# Substitutions in a minibinder for an IrrE N-terminal-like domain-containing protein

Our target was an IrrE N-terminal-like domain-containing protein.

Target sequence: MEVTELVNRHNTANPFIIAEYENIDVKFVSLPSDLKGLMLSTPNDKPMIWINDNIRDCNLRYLVMAHELKHALDHYGLDGFYTAAYHGKGKLENEADRFATELMLLFYQEKYEDVPETFDTLKATFGIKEEMRKYY

Starting binder: PSNEDLFEAIAVTLLALLSDPNDEAGYNEALDLLDRVSNLTPEQRYWSKKLRAGIIKARNVPTEEKVPAIQEAYGFAIEAEFAARRHRKAQ

Predicted structure:
Amino acid sequence: MEVTELVNRHNTANPFIIAEYENIDVKFVSLPSDLKGLMLSTPNDKPMIWINDNIRDCNLRYLVMAHELKHALDHYGLDGFYTAAYHGKGKLENEADRFATELMLLFYQEKYEDVPETFDTLKATFGIKEEMRKYY
Amino acid sequence: PSNEDLFEAIAVTLLALLSDPNDEAGYNEALDLLDRVSNLTPEQRYWSKKLRAGIIKARNVPTEEKVPAIQEAYGFAIEAEFAARRHRKAQ
Repeated sequence: MEVTELVNRHNTANPFIIAEYENIDVKFVSLPSDLKGLMLSTPNDKPMIWINDNIRDCNLRYLVMAHELKHALDHYGLDGFYTAAYHGKGKLENEADRFATELMLLFYQEKYEDVPETFDTLKATFGIKEEMRKYY
Repeated sequence: PSNEDLFEAIAVTLLALLSDPNDEAGYNEALDLLDRVSNLTPEQRYWSKKLRAGIIKARNVPTEEKVPAIQEAYGFAIEAEFAARRHRKAQ
């Protein structure tokens, strides 16, 4: 699903609010420090998203939530997925990174009532990695 | 803590073990958490039995086999958590 269509449907770019409208449970969990977030599902359940509790109060939570939200909306059930941990590589990760970058651009405008001046502004605001510049 | 919370904590403990598979304390913590579940539904009991066996297996297999075994146990913990979540939501 395209970012613009999703934002228009829910009248927000806030990924936590979008997850609420999509009936995707979100929990802050004390994950190992190198894991920022995970999308979880089983064959018989709607997805759940875990966000590491150590970013609960950082703008980074929005970027991580947007990344996992893409998996929860469009990628769950694709990979024989009984393992319930995110396993996607390459294509699916690239799709989630693009979605998150695009959604954060719209969310920036919603949150700050202005467009970011450059990618570096967006990057600094949400903790986006340099390699995502190609999606700006 | 609810059974859902306990299964979640077990899953998190198993995730940490993926980065340190020989950490004996991690396996003991997972088993201690599992000992605290109570009043299991039949579905939760099914996954709890597989989870316990999976944790013990992961602890006991050779080092080169531990990561796949931990991943399997993690899957059982997630299934148990979702079973508890379904039960909670049905209440």

All structures and outcomes here were predicted rather than measured, so real binding may differ.

## 1. L15W+F82V

With L15W+F82V, predicted binding deteriorated sharply from the start. Binder L15, on helix 1, had rested against target P32, L35 and L38, and binder F82, on helix 4, against target L40, T42, D45 and M48. The variant could not be placed reliably. Crowding at 15 or lost packing at 82 could have been responsible.

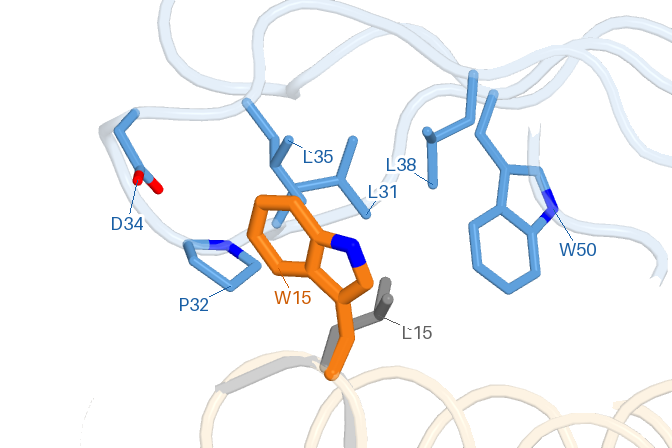
L15W overlaid on the earlier pose, with the old side chain gray, the new orange, and target residues including P32, L35 and L38 blue. Here and below, any dashes link polar atoms that lie close in one sampled model; only those that persist from model to model count as bonds in the text.

## 2. Y46K

For Y46K, the prediction was a gain of affinity. Neither side chain at this helix 3 position touched the target consistently, so contacts did not explain the gain. This variant became the parent sequence, the best design so far and our basis for comparison.

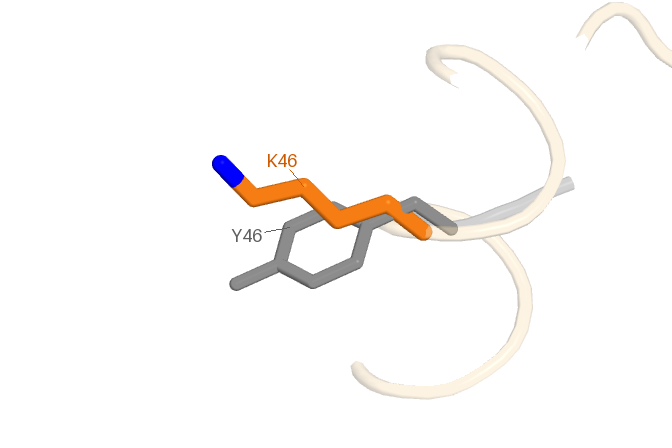
Y46K, with no target residue near enough to draw.

## 3. E8Q

E8Q left the binder about as potent as the parent sequence in the model. Glutamine replaced a salt bridge to target K27 with a hydrogen bond and still lay against target V29 and W50. Binder E4 and E81 formed their own salt bridges to that lysine, perhaps compensating. The substitution was not kept at this step.

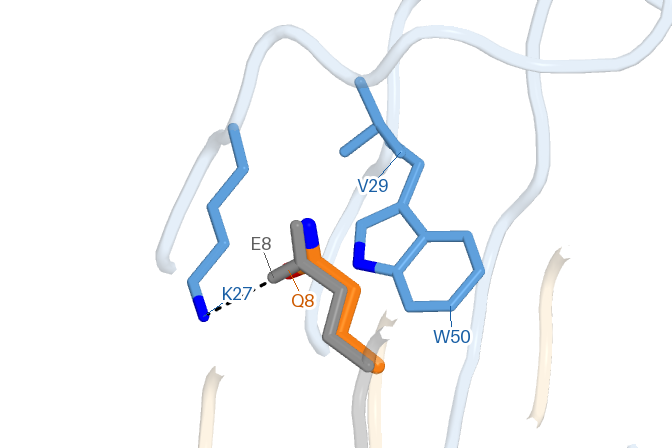
E8Q beside target K27, V29 and W50.

## 4. E8K+E79F

Once E8K+E79F was made, the predicted interaction was severely undermined, and no dependable binding arrangement emerged. Binder E8 had paired with target K27, so a lysine there plausibly brought repulsion. But binder E79, which had leaned on target T42, changed too, and either substitution could have done the damage.

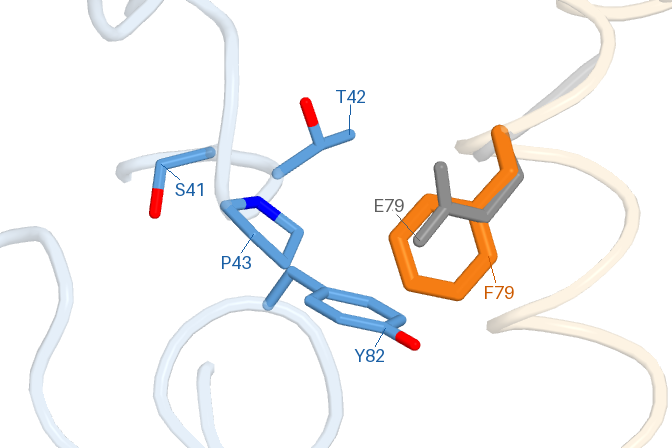
E79F overlaid on the earlier pose, near target S41, T42 and P43.

## 5. L15I+Q71Y

With L15I+Q71Y, modelled binding fell below that of the parent sequence. Binder L15 had reached target P32, L35 and Y86, whereas isoleucine, which branches nearer the backbone, reached only P32. Binder position 71 traded a hydrogen bond to target H87 for packing on target T83. Either loss may have mattered, despite new contacts elsewhere.

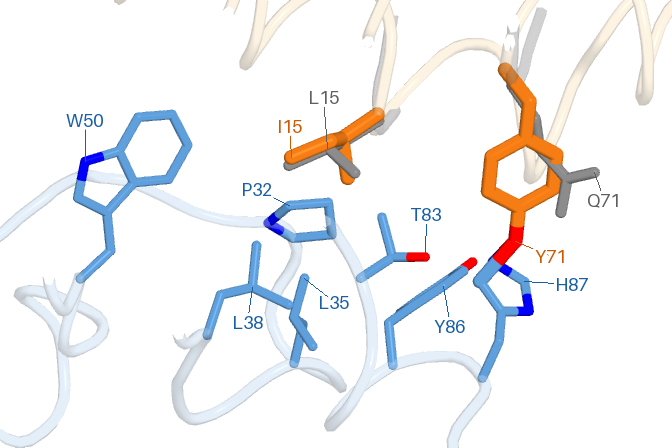
L15I+Q71Y among target P32, L35, T83, Y86 and H87.

## 6. E8Q+E81Y

For E8Q+E81Y, the predicted outcome was higher affinity. Binder E81 had only grazed target M48 and W50, but tyrosine settled against both. Binder Q8 again hydrogen-bonded to target K27, while binder A11 and V12 gained contacts with target W50 and L31, respectively.

Since E8Q alone had been neutral, the gain pointed to E81Y, at least alongside Q8. An aromatic ring presumably suited methionine and tryptophan better than a carboxylate did. Both substitutions joined Y46K in the parent sequence.

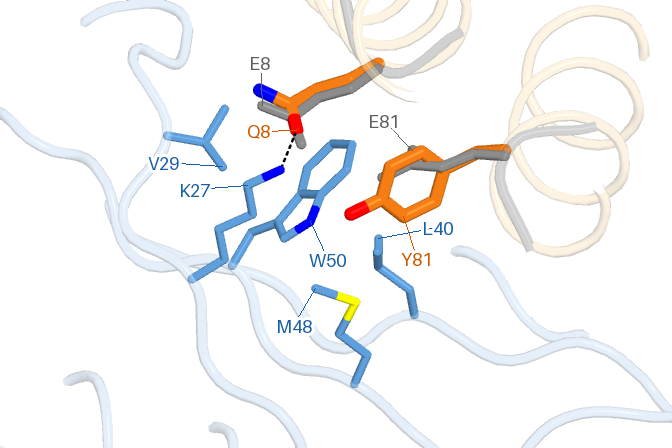
E8Q+E81Y with target K27, V29, M48 and W50.

## 7. Q8T+I78Y

Q8T+I78Y was predicted to make the binder far less potent. The shorter threonine kept target W50 but lost V29 and the hydrogen bond to K27. Binder Y78 touched more than isoleucine had, lying against target L40, S41, T42 and F81 and hydrogen-bonding to the S41 backbone. Yet binder E79 lost target T42, so the ring may have displaced its neighbor. The two substitutions' effects could not be separated.

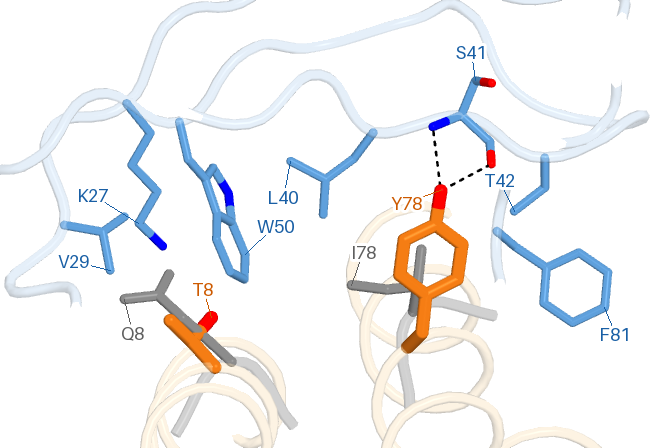
Q8T+I78Y with target K27, V29, L40, S41, T42 and W50.

## 8. N39L

After N39L, the modelled interaction was preserved. This binder loop position made no lasting target contact as asparagine or leucine, and the parent sequence stood.

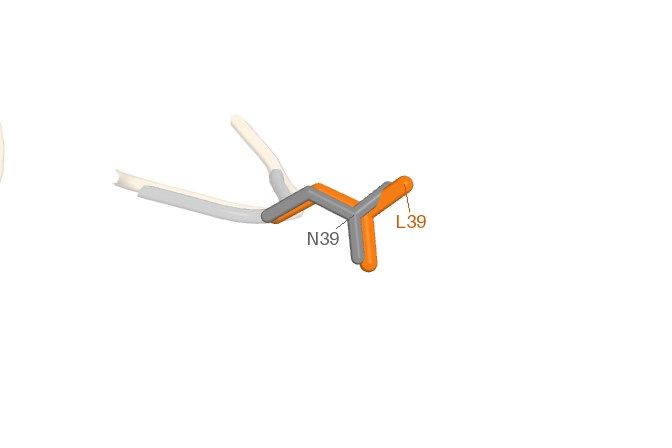
N39L, with no target residue within drawing range.

## 9. E79I

With E79I, predicted binding deteriorated. Binder E79 had rested on target T42, close to the like charge of target D45. Isoleucine removed that apparent conflict but only brushed T42. The lost packing may have outweighed both the charge relief and a new hydrogen bond from binder Y81 to target W50.

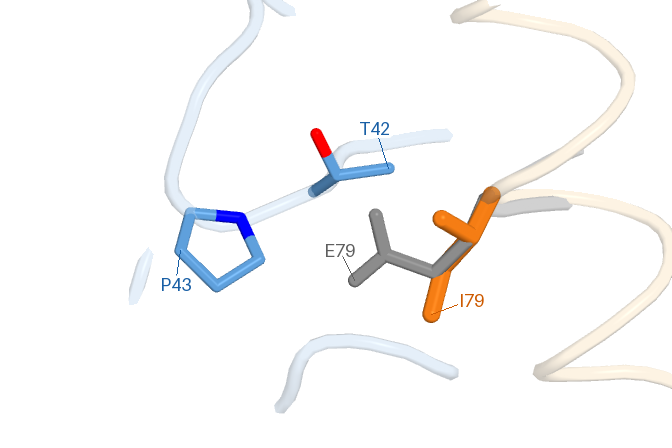
E79I beside target T42 and P43.

## 10. I78V

For I78V, computed affinity was essentially unchanged. Binder I78 had only skimmed target L40, S41, T42 and W50, and valine sat against L40. A slightly smaller side chain seemed acceptable, but the parent sequence kept isoleucine.

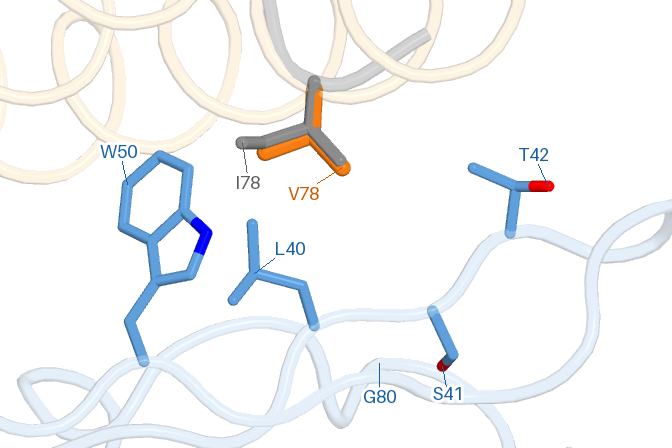
I78V near target L40, S41, T42 and W50.

## 11. T63S+Y74H

T63S+Y74H left the expected potency about equal to that of the parent sequence. Binder position 63 had no regular target partner either way. Position 74 swapped faint contacts with target L38 and L40 for faint ones with L38, T83 and A84, so little was apparently at stake. Neither substitution was kept.

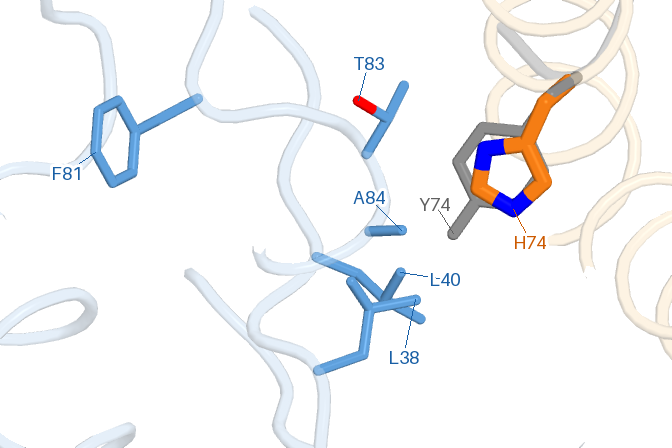
Y74H near target L38, L40, T83 and A84.

## 12. R85P

Once R85P was made, the predicted interaction weakened. Binder R85 had formed a salt bridge with target D25 and lain against M48, though near the positive K27. Proline held none of these contacts, and binder R86 lost its bridge to target D45. Lacking a backbone amide hydrogen, proline may also have distorted helix 4.

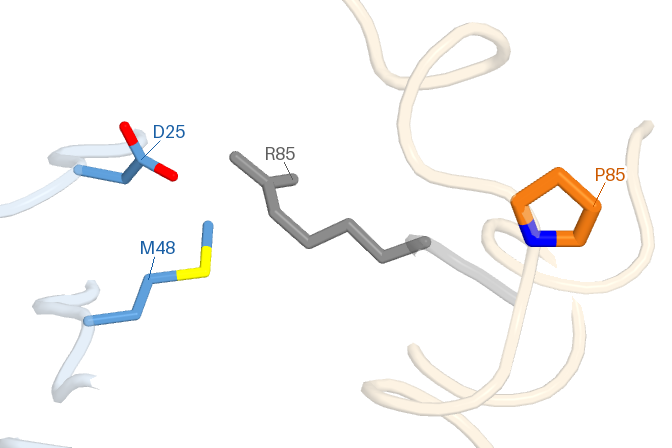
R85P with target D25 and M48.

## 13. Q71D+E79K

With Q71D+E79K, modelled binding held steady. Binder position 71 went from grazing target A85 to packing and hydrogen-bonding with T83. Binder K79 gave up target T42, escaped the like-charge pairing with D45, and formed a salt bridge with target D79. Gains and losses may have cancelled, and the parent sequence stayed.

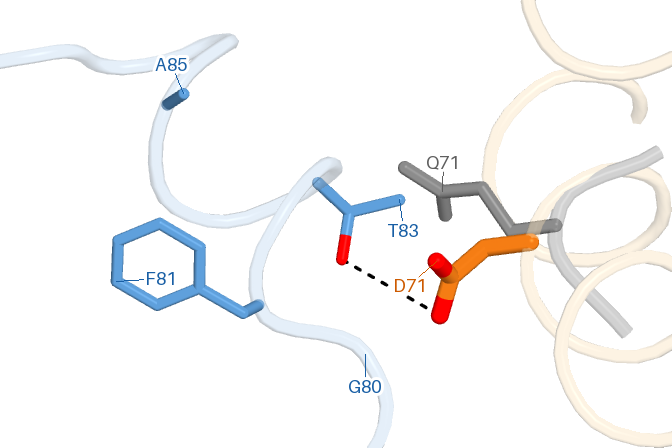
Q71D near target F81, T83 and A85.

## 14. A11W+F82Y

For A11W+F82Y, the prediction was a large loss of affinity. Binder A11 had touched only target W50, while tryptophan also reached L38 and L40. Binder Y82 added hydrogen bonds to the target backbone at L40 and K46 but lost M48. The added contacts did not explain the loss, though a bulky ring replacing a methyl group could have strained the fit.

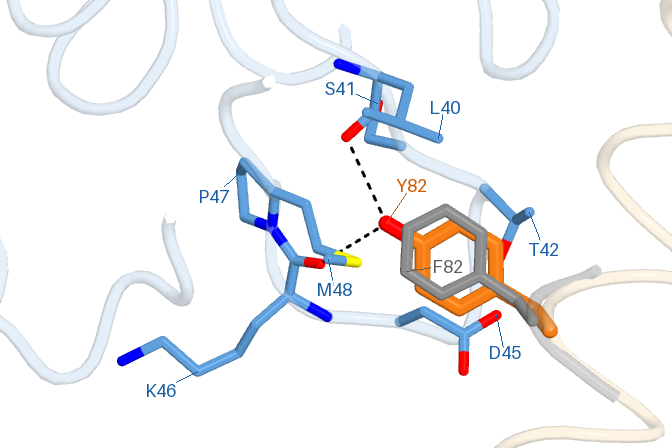
F82Y among target L40, T42, K46 and M48.

## 15. Q71E

Q71E left the binder's predicted potency much the same. Glutamate rested on target A85, which glutamine had scarcely reached. That small contact apparently added little, and the substitution was dropped.

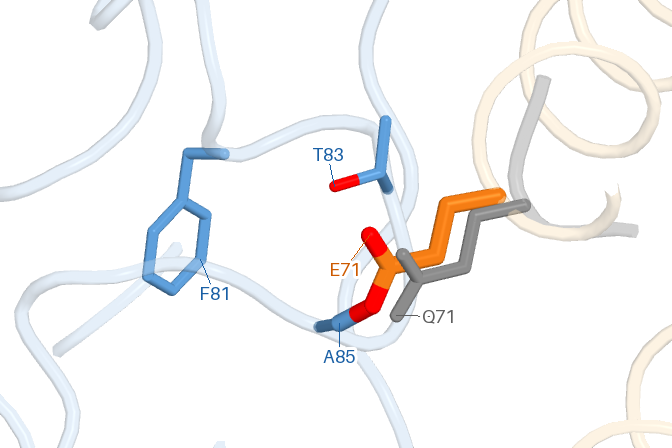
Q71E beside target F81, T83 and A85.

## 16. Y74I+F82Y

After Y74I+F82Y, the computed interaction remained comparable to that of the parent sequence. Binder position 74 moved from brushing target L38 and L40 to packing on target F81 and Y82. The binder's own Y82 kept all of phenylalanine's partners and hydrogen-bonded to the target backbone at L40, K46 and M48. This made A11W the likelier culprit in step 14, although Y74I could have masked a cost here. Neither substitution was carried forward.

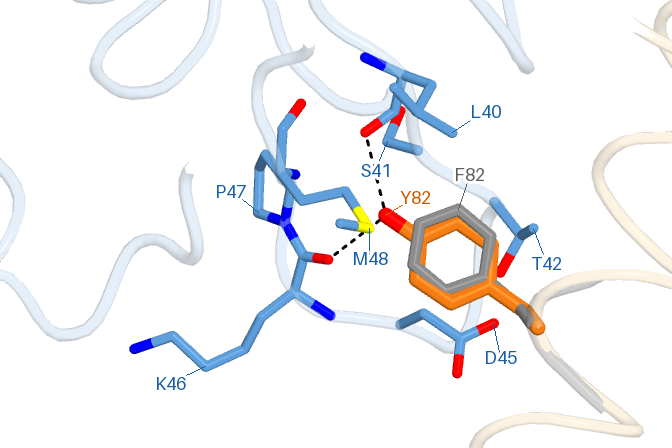
F82Y with target L40, S41, T42, D45, K46 and M48.

## What the target wanted

The best design carried E8Q+Y46K+E81Y and was predicted to bind far better than the start.

Final binder: PSNEDLFQAIAVTLLALLSDPNDEAGYNEALDLLDRVSNLTPEQRKWSKKLRAGIIKARNVPTEEKVPAIQEAYGFAIEAYFAARRHRKAQ

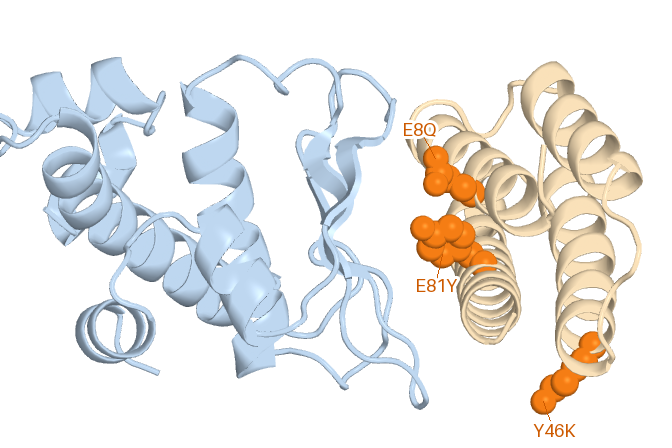
The final complex, with the target pale blue, the binder pale orange, and the E8Q+Y46K+E81Y side chains as orange spheres.

The predictions favored an interface carried by helices 1 and 4. On helix 1, that meant glutamine or glutamate at 8 for target K27, a small A11 against target W50, and aliphatic V12 and L15 against target L31, P32, L35 and L38.

On helix 4, they favored tyrosine at 81 over target M48 and W50, an aromatic ring at 82 against target L40 and M48, isoleucine or valine at 78, and apparently a long, charged side chain at 79. Positive R85, R86 and K89 met target D25 and D45. Away from the interface, binder K46 helped for unexplained reasons.

The predictions argued against proline at binder position 85 and isoleucine at 79. Less certainly, because these came in pairs, they disfavored lysine or threonine at 8, replacing L15, large rings at 11, 78 or 79, and shrinking F82 to valine.